# Antibody mutations against a Squashvirus helix-turn-helix protein

The target is a helix-turn-helix DNA binding domain protein from an unclassified Squashvirus.

Target sequence: MSMRSEIRAALTNSEPMTTDEIVIEVHRIGTPWKATSIRQEVGRMRSAGIITNLDRHPKYGNVEHQPCRYELAS

Starting antibody Fv, with each chain numbered sequentially: VH: QVQLQESGAELMKPGASVKLSCKTSGYNFKYYPMEWLKQRPGHGLEWVGEIEPLFGTTKYNEKFKGRATFTADTSSNMAYMQLSSLTTEDSAIYYCARGLTPNSYYLDYWGQGTSVTVSS VL: DIVMTQSPSSLSVSAGEKVTLSCKSSQSLLSSRKGTNDVAWYQQKPGQAPKLLIYGASTRASGVPDRFTGSGSGTDFTLTISSVQAEDLAVYYCQNYRTPPLTFGAGTKLELK

The two are predicted to dock like this:
Amino acid sequence: MSMRSEIRAALTNSEPMTTDEIVIEVHRIGTPWKATSIRQEVGRMRSAGIITNLDRHPKYGNVEHQPCRYELAS
Amino acid sequence: QVQLQESGAELMKPGASVKLSCKTSGYNFKYYPMEWLKQRPGHGLEWVGEIEPLFGTTKYNEKFKGRATFTADTSSNMAYMQLSSLTTEDSAIYYCARGLTPNSYYLDYWGQGTSVTVSS
Amino acid sequence: DIVMTQSPSSLSVSAGEKVTLSCKSSQSLLSSRKGTNDVAWYQQKPGQAPKLLIYGASTRASGVPDRFTGSGSGTDFTLTISSVQAEDLAVYYCQNYRTPPLTFGAGTKLELK
């Protein structure tokens, strides 16, 4: 299975996920791709309009602010 | 088979700190969050918080934030909770329990519980 | 915080009777995205840790007997035991897992007459 298809599967009928949550789920249900590769593919899928970033929060307080969450685009 | 083994009972004085452990086996520890819960007679079950072991991400119930600290060691499959500034209100049974990530926080396997007694 | 309210607080019944336990949440537990209600039920026997019975309002965990049935939607949930057995003596908790903090009801204690 491709990395992209595994990311789609992780996001199917689920709550929106952060990139870290996507990495964990892809490793658990699929292939243990390098985390950096999964992060890059999530970025490509967002740019391609395949997934939507729900939280375009500012870069403030990375320590306390939640990271961006993603869901499959409708 | 999934097993969560908690550390033994603790007798503590007010103001001290305690560190509880949860040893896991039978599943891939780093892919599931570990939840911590407190149970006192008359107060039911309270969620203390969670740690996601792969990245070390934590969430704390505000009631315990600043006093509870979670860590995890993926090489030994151990989760830890440290609770500081103990009072008699902290006397309880503490459980570790496995959650499911990333979208399900029901608790499918539980440790046997660790009794903590704080007395003056 | 989502408040989980259980009733009754205790219940005494004869073996073989049907029992219905109520759990009400202060907010809807329905996840439209998952299509499920994020409520779980646990059984805690004396001296033991809680054991998962039901998740998603109505899905039985592995190994849970058919006599346990979860139902409900939104804010109103029930656990039904179709024919109570002696081994069912326990406290039953419902739990919110829709949003943190995870919150539990105060429990319903089931006793046999």
């Amino acid at each position: 299975m491709s990395m992209r298809s595994e990311i789609r599967a992780a996001l199917t009928n689920s709550e929106p996920m952060t990139t870290d949550e996507i990495v964990i789920e892809v490793h658990r249900i699929g292939t243990p791709w390098k985390a950096t590769s999964i992060r890059q593919e999530v970025g490509r899928m967002r740019s391609a309009g395949i997934i939507t970033n729900l939280d375009r929060h500012p870069k403030y307080g990375n320590v306390e602010h939640q990271p961006c969450r993603y869901e499959l685009a409708s | 088979q999934v097993q969560l083994q908690e550390s033994g009972a603790e007798l503590m004085k007010p103001g001290a700190s305690v560190k509880l452990s949860c040893k896991t086996s039978g599943y891939n520890f780093k892919y599931y969050p570990m939840e911590w819960l407190k149970q006192r007679p008359g107060h039911g079950l309270e969620w203390v918080g969670e740690i996601e072991p792969l990245f070390g991400t934590t969430k704390y119930n505000e009631k315990f934030k600043g006093r509870a600290t979670f860590t995890a060691d993926t090489s030994s499959n151990m989760a830890y909770m440290q609770l500081s500034s103990l009072t008699t209100e902290d006397s309880a049974i503490y459980y570790c329990a496995r959650g499911l990530t990333p979208n399900s926080y029901y608790l499918d396997y539980w440790g046997q519980g660790t009794s903590v007694t704080v007395s003056s | 915080d989502i408040v989980m309210t259980q009733s009754p607080s205790s219940l005494s019944v004869s073996a073989g009777e049907k029992v219905t336990l109520s759990c009400k949440s202060s907010q809807s537990l329905l996840s439209s995205r998952k299509g499920t209600n994020d409520v779980a039920w646990y059984q805690q026997k004396p001296g033991q840790a809680p054991k998962l019975l039901i998740y998603g309002a109505s899905t039985r965990a592995s190994g849970v007997p058919d006599r346990f049935t979860g139902s409900g939607s939104g804010t109103d949930f029930t656990l039904t035991i179709s024919s109570v057995q002696a081994e069912d003596l326990a406290v039953y908790y419902c739990q919110n897992y829709r949003t943190p903090p995870l919150t539990f009801g105060a429990g319903t204690k089931l006793e046999l007459k």

All structures here are computed, and every binding outcome is a prediction drawn from a modeled interface rather than a measurement.

## Heavy Tyr32 to Phe and heavy Thr101 to Pro

With heavy Tyr32 to Phe and heavy Thr101 to Pro, the design is predicted to perform on par with the starting antibody, which remains the incumbent. Phe32, in CDR-H1, rests against target Arg28 as tyrosine does, suggesting that this contact needs no hydroxyl. In CDR-H3, Thr101 only grazes target Glu25 and Arg28, whereas proline settles against Arg28. However, heavy Pro102 loses target Glu21, and heavy Asn103 loses its hydrogen bond to the backbone of target Glu15. Gain and loss may cancel.

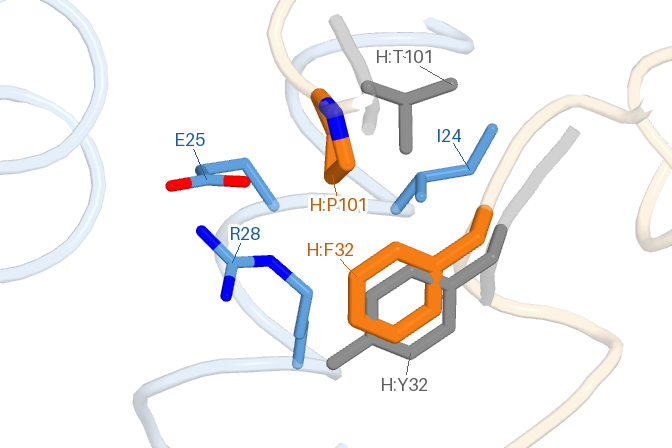
Heavy Tyr32 to Phe and Thr101 to Pro near target Ile24, Glu25 and Arg28, with old side chains gray, new ones orange and target residues blue. Each close-up shows one of several predicted models, with close polar atoms joined by dashes; some don't hold up in repeat predictions, and the text doesn't count them.

## Heavy Tyr32 to His and light Arg33 to Gln

Combining heavy Tyr32 to His with light Arg33 to Gln gives an estimated affinity lower than the incumbent's. The model cannot place this design reliably, so only the old contacts are informative. Heavy Tyr32 meets target Arg28. Light Arg33, in CDR-L1, lies along target Ser14, Glu15 and Pro16 and forms a salt bridge with target Glu71. Both replacements are smaller and may cover less surface, but their effects cannot be separated.

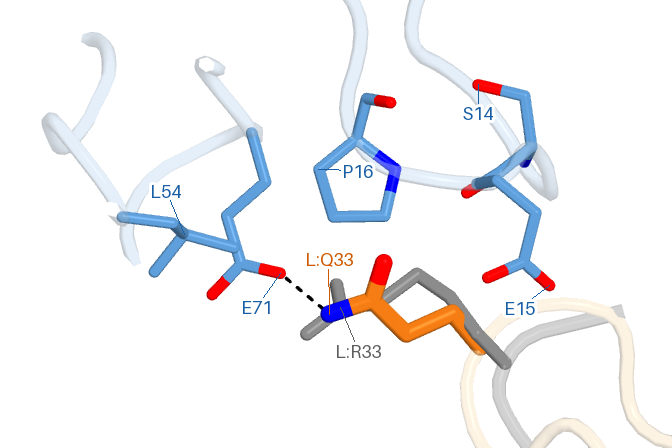
Light Arg33 to Gln beside target Ser14, Glu15, Pro16, Leu54 and Glu71.

## Light Arg98 to Ile

According to the prediction, light Arg98 to Ile makes the antibody bind far worse than the incumbent. Arg98, in CDR-L3, forms a salt bridge with Glu15 on a target loop. Isoleucine offers neither charge nor a side-chain hydrogen bond, and no dependable binding geometry emerges. This lone mutation suggests that the salt bridge anchors the complex.

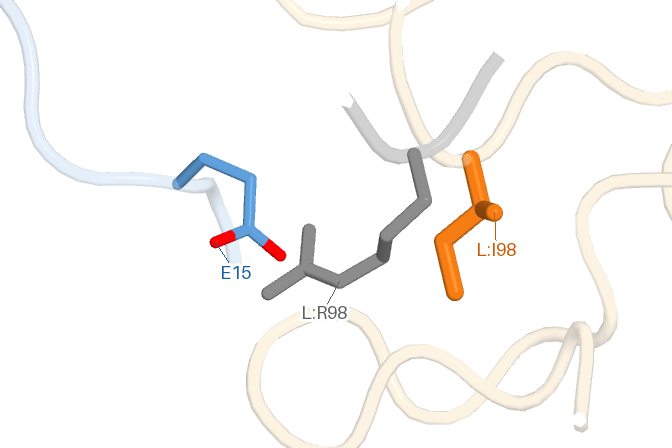
Light Arg98 to Ile beside target Glu15.

## Light Ser31 to Gln and light Lys34 to Phe

With light Ser31 to Gln and light Lys34 to Phe, modeled binding worsens sharply. In the incumbent's CDR-L1, Ser31 hydrogen-bonds to target Glu15, while Lys34 lies against target Ser14 and Glu15. The mutations lengthen a compact hydrogen-bond partner and remove a positive charge beside an acid. Either could be disruptive, and the new arrangement is too uncertain to interpret.

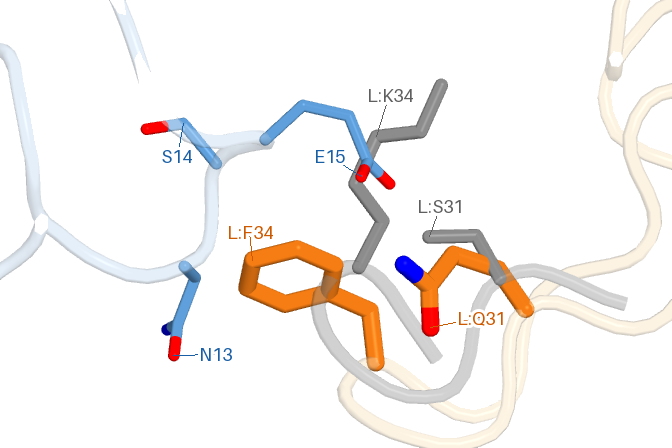
Light Ser31 to Gln and Lys34 to Phe, laid onto the earlier design's pose near target Asn13, Ser14 and Glu15.

## Light Arg33 to His

Following light Arg33 to His, the antibody is predicted to bind more strongly, and this design becomes the incumbent. Histidine gives up arginine's contact with target Ser14 but stays against Glu15 and Pro16, and a hydrogen bond to target Glu71 replaces the salt bridge. A full positive charge thus appears unnecessary here. A ring with fewer rotatable bonds may sit more easily against the proline while still offering Glu71 a polar partner.

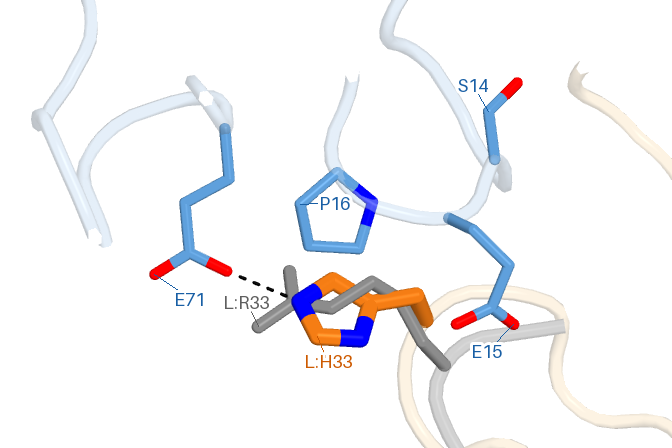
Light Arg33 to His beside target Ser14, Glu15, Pro16 and Glu71.

## Heavy Tyr32 to Glu and light Asp38 to Arg

Given heavy Tyr32 to Glu and light Asp38 to Arg, the design is expected to fall far short of the incumbent. On charge alone both look attractive: heavy 32 faces target Arg28, and light Asp38, in CDR-L1, sits near the similarly charged target Glu15. Yet the model finds no trustworthy placement. Losing the tyrosine ring or crowding Glu15 with another long side chain might outweigh the charge pairing.

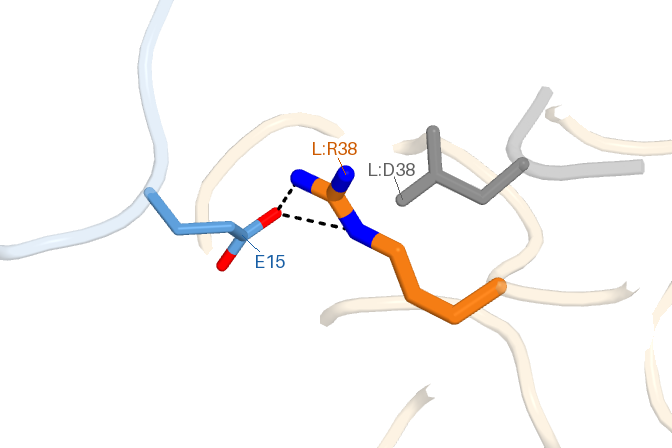
Light Asp38 to Arg beside target Glu15.

## Heavy Pro102 to Val and light His33 to Tyr

With heavy Pro102 to Val and light His33 to Tyr, predicted binding is better than the incumbent's, and both mutations carry forward. In the outgoing incumbent, Pro102 of CDR-H3 merely brushes target Glu25, whereas valine nestles against target Met17 and Glu21. Tyr33 keeps histidine's contacts with target Glu15 and Pro16 and the hydrogen bond to Glu71, while regaining Ser14. Broader surface contact at either site could account for the gain.

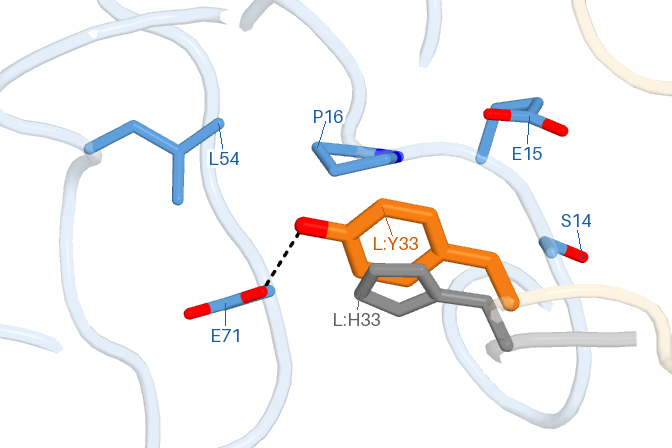
Light His33 to Tyr beside target Ser14, Glu15, Pro16, Leu54 and Glu71.

## Light Ser31 to Gln

With light Ser31 to Gln on its own, estimated affinity is far lower than the incumbent's. Serine's hydrogen bond to target Glu15 is at stake, and the mutant has no credible modeled complex. Glutamine can also donate hydrogen bonds, so its greater length is the likely difficulty. This mutation may have been enough to explain the earlier result with light Lys34 to Phe, leaving the cost of that partner unknown.

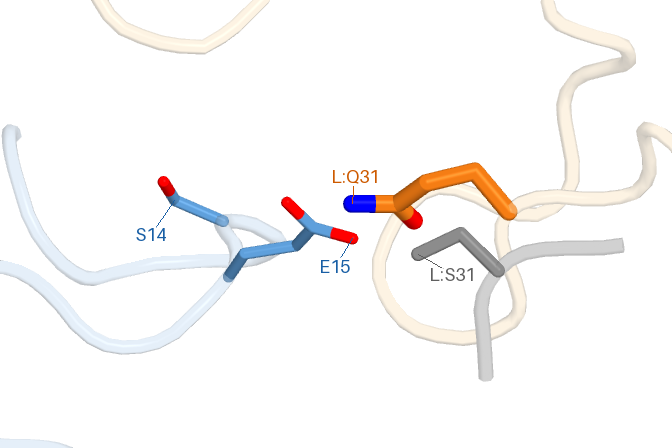
Light Ser31 to Gln beside target Ser14 and Glu15.

## Heavy Met34 to Ile and heavy Glu52 to Gln

According to the prediction, heavy Met34 to Ile with heavy Glu52 to Gln leaves binding essentially unchanged, and the incumbent stays. Position 34, in CDR-H1, makes no persistent target contact with either residue. In CDR-H2, Gln52 leans on target Ile24 just as glutamate does. Against this nonpolar helix residue, shape probably matters more than charge.

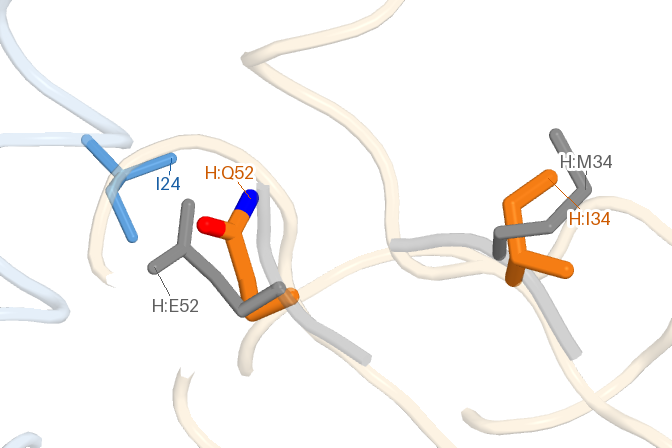
Heavy Met34 to Ile and Glu52 to Gln, shown with target Ile24.

## Heavy Thr101 to Asp and light Pro100 to Lys

With heavy Thr101 to Asp and light Pro100 to Lys, computed binding deteriorates greatly. The antibody shifts on the target. Heavy Thr101 has no lasting contact in the incumbent, but aspartate ends up near target Asp20, where the negative charges should repel. Light Pro100, in CDR-L3, touches target Tyr60, while lysine finds no stable partner. Repulsion, lost contact and altered loop shape are all plausible contributors.

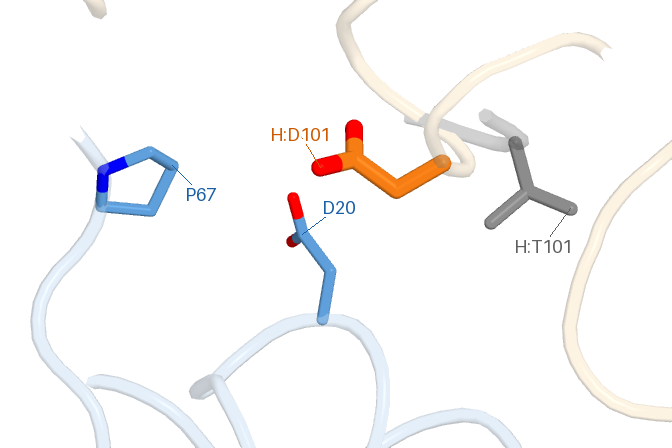
Heavy Thr101 to Asp near target Asp20 and Pro67, with the old binder laid onto the new pose.

## Heavy Leu100 to Tyr and heavy Thr101 to Ser

Following heavy Leu100 to Tyr and heavy Thr101 to Ser, the antibody is predicted to bind more strongly, making this the new incumbent. Previously, Leu100 scarcely reaches target Arg28 and Thr101 holds no consistent contact. Now both CDR-H3 positions press against Arg28, and heavy Asn103 gains contact with target Met17. Aromatic rings often pair well with arginine, and the smaller serine may let the loop approach more closely, but neither mutation can take the credit alone.

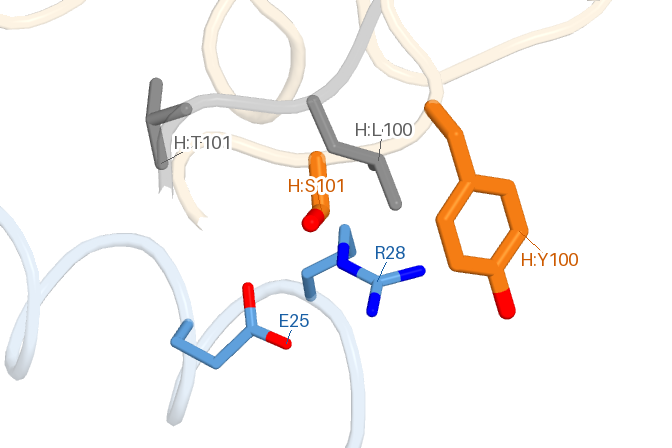
Heavy Leu100 to Tyr and Thr101 to Ser near target Glu25 and Arg28, with the old binder laid onto the new pose.

## Heavy Asn103 to Leu

Given heavy Asn103 to Leu, the design is expected to fall short of the incumbent. In CDR-H3, asparagine touches target Ser14, Glu15 and Met17 and hydrogen-bonds to the Glu15 backbone. Leucine, similar in size but nonpolar, retains only Met17. Light Lys34 also loses target Ser14. Heavy Lys59 is no longer near the like-charged target Arg69, but any relief seems too small to repay the lost grip on the target loop.

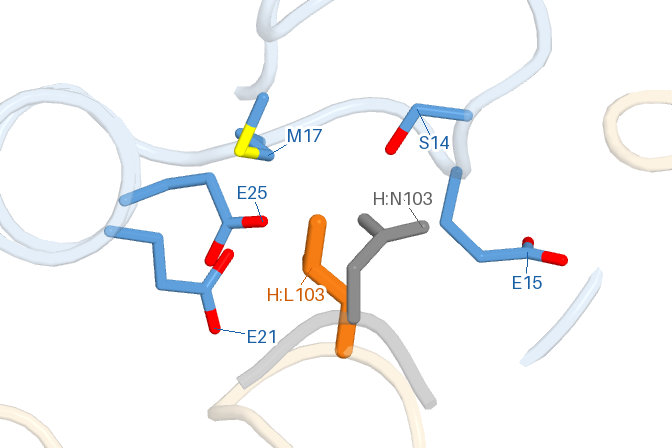
Heavy Asn103 to Leu among target Ser14, Glu15, Met17, Glu21 and Glu25.

## Light Tyr33 to Glu and light Arg98 to Tyr

With light Tyr33 to Glu and light Arg98 to Tyr, the design is predicted to perform far worse than the incumbent. The binding geometry changes. Of tyrosine's contacts with target Ser14, Glu15, Pro16 and Glu71, Glu33 keeps only Glu15, itself an acid. Tyr98 abandons the Glu15 salt bridge and instead meets target Lys59, with a backbone hydrogen bond. Both mutations make the antibody less positive opposite an acidic patch, a likely mismatch that agrees with the earlier removal of Arg98.

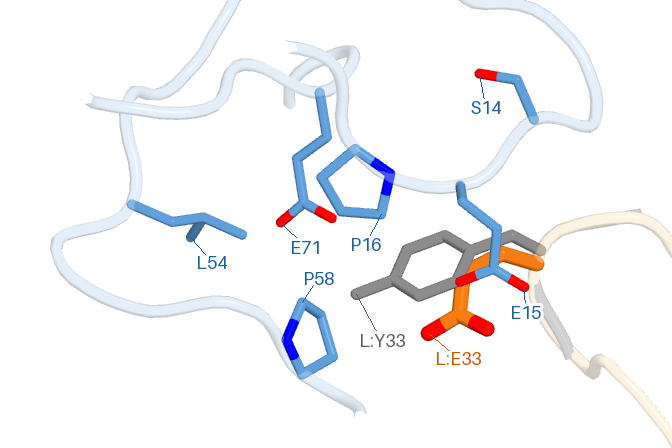
Light Tyr33 to Glu, shown with target Ser14, Glu15, Pro16, Leu54, Pro58 and Glu71.

## Heavy Tyr100 to Ile

With heavy Tyr100 to Ile, estimated affinity is close to that of the incumbent, which is retained. Isoleucine only skims target Arg28, and heavy Ser101 loses its contact with that residue too. The contacts do not explain the unchanged outcome, and they caution against attributing the earlier gain to the tyrosine ring.

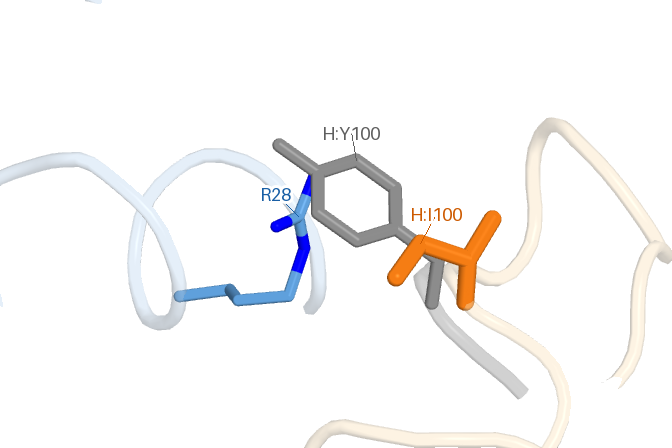
Heavy Tyr100 to Ile beside target Arg28.

## Heavy Phe55 to Asn and light Ser31 to Arg

According to the prediction, heavy Phe55 to Asn with light Ser31 to Arg binds far worse than the incumbent. No reliable complex is modeled. Phe55, in CDR-H2, covers target Asp20, Val23 and Ile24, a partly hydrophobic helix face that small, polar asparagine should suit poorly. Arginine at light 31 complements target Glu15 in charge but, like glutamine, is much longer than the hydrogen-bonding serine. Either mutation could be responsible.

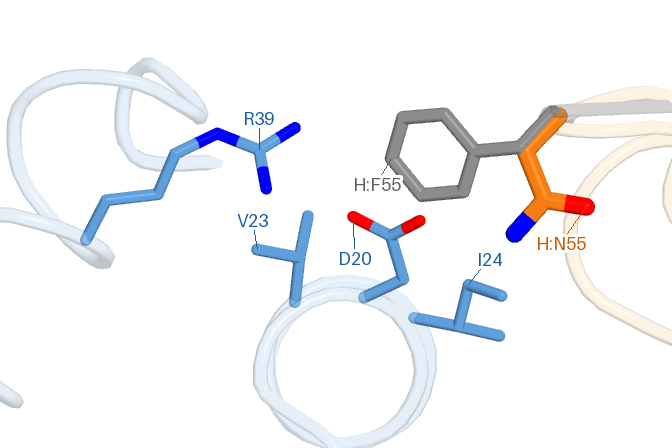
Heavy Phe55 to Asn, laid onto the earlier design's pose near target Asp20, Val23, Ile24 and Arg39.

## Heavy Tyr32 to Asp and heavy Tyr105 to Asp

With heavy Tyr32 to Asp and heavy Tyr105 to Asp, modeled binding drops steeply. Despite its opposite charge, Asp32 hardly reaches target Arg28, against which tyrosine rests. In CDR-H3, position 105 trades a faint contact with target Glu21 for a faint one with target Lys59. Heavy Tyr100 and Ser101 also lose Arg28, and heavy Asn103 loses target Met17. The pair appears to unseat CDR-H3 more widely, perhaps because one or both rings help support it.

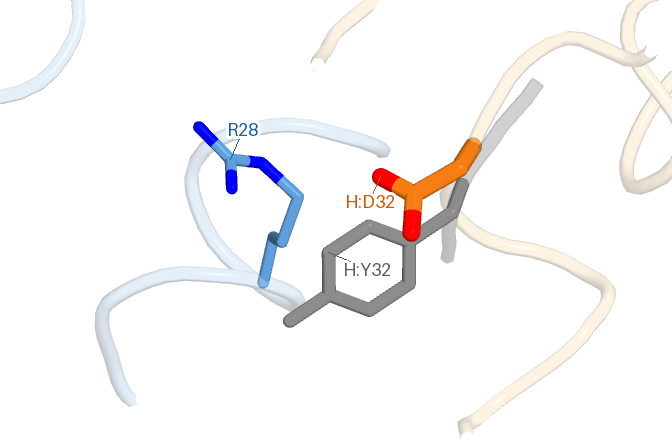
Heavy Tyr32 to Asp beside target Arg28.

## Heavy Tyr100 to Phe

Following heavy Tyr100 to Phe, the antibody is predicted to bind about as strongly as before, and the incumbent stands. Phenylalanine preserves the contact with target Arg28, so the hydroxyl seems dispensable. Heavy Lys59 again loses its proximity to target Arg69, without evident benefit.

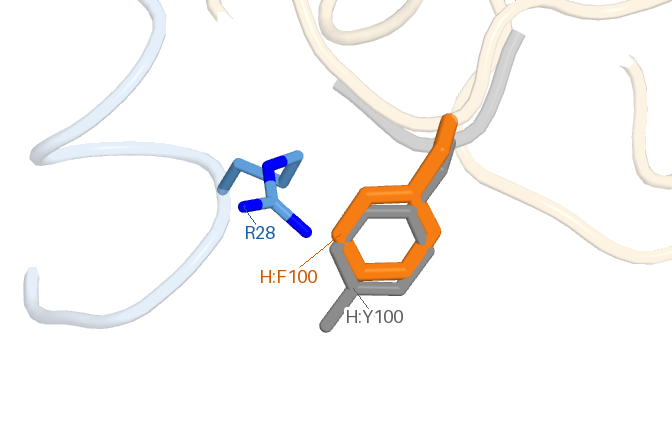
Heavy Tyr100 to Phe beside target Arg28.

## Light Leu30 to Tyr

Given light Leu30 to Tyr, the design is expected to roughly equal the incumbent, and the mutation is not kept. Although position 30 adjoins the sensitive light Ser31 in CDR-L1, neither leucine nor tyrosine engages the target consistently. The larger side chain apparently has nothing to gain there.

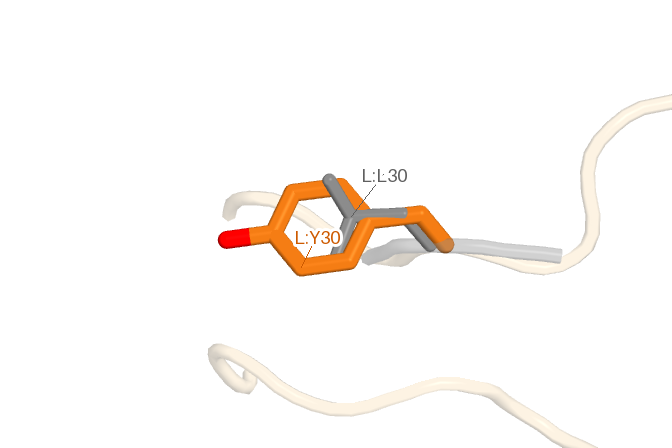
Light Leu30 to Tyr, with no target residue close enough to be drawn.

## The final design and what the target favors

The best design overall carries heavy Leu100 to Tyr, Thr101 to Ser and Pro102 to Val, together with light Arg33 to Tyr. It is predicted to bind far better than the starting antibody, and its interface is modeled with confidence.

Final sequence: VH: QVQLQESGAELMKPGASVKLSCKTSGYNFKYYPMEWLKQRPGHGLEWVGEIEPLFGTTKYNEKFKGRATFTADTSSNMAYMQLSSLTTEDSAIYYCARGYSVNSYYLDYWGQGTSVTVSS VL: DIVMTQSPSSLSVSAGEKVTLSCKSSQSLLSSYKGTNDVAWYQQKPGQAPKLLIYGASTRASGVPDRFTGSGSGTDFTLTISSVQAEDLAVYYCQNYRTPPLTFGAGTKLELK

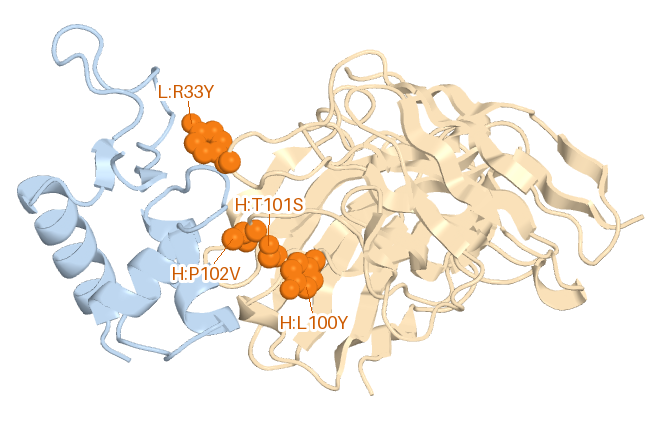
The whole final complex, with the target pale blue, the binder pale orange and side chains that differ from the start as orange spheres.

The predictions favor precise polar recognition of the target loop around Glu15. Light Arg98 supplies a positive charge, light Ser31 a short hydrogen-bonding side chain, and heavy Asn103 an amide that meets the backbone. Replacing any of these alone lowers predicted binding. Light Lys34 flanks this group, and light 33 does best with a ring, histidine or tyrosine, that covers target Pro16 and hydrogen-bonds to Glu71.

On the target helix, the favored design relies on surface contact. Heavy Phe55, Leu54, Glu52 and Val102 surround target Ile24, with Val102 also against Glu21. Heavy Tyr31, Tyr32, Tyr100 and Ser101 gather at target Arg28. Heavy 100 accepts tyrosine, phenylalanine or isoleucine, and heavy 52 appears not to need its charge. Tyrosine or phenylalanine looks safest at heavy 32 and phenylalanine at heavy 55, although both positions change only in paired mutations.

The predictions argue against lengthening light 31, removing the charge at light 98 or making heavy 103 nonpolar. Less conclusively, they discourage placing acids near target Glu15 or Asp20, and trading aromatic contact for nominal charge pairing with Arg28.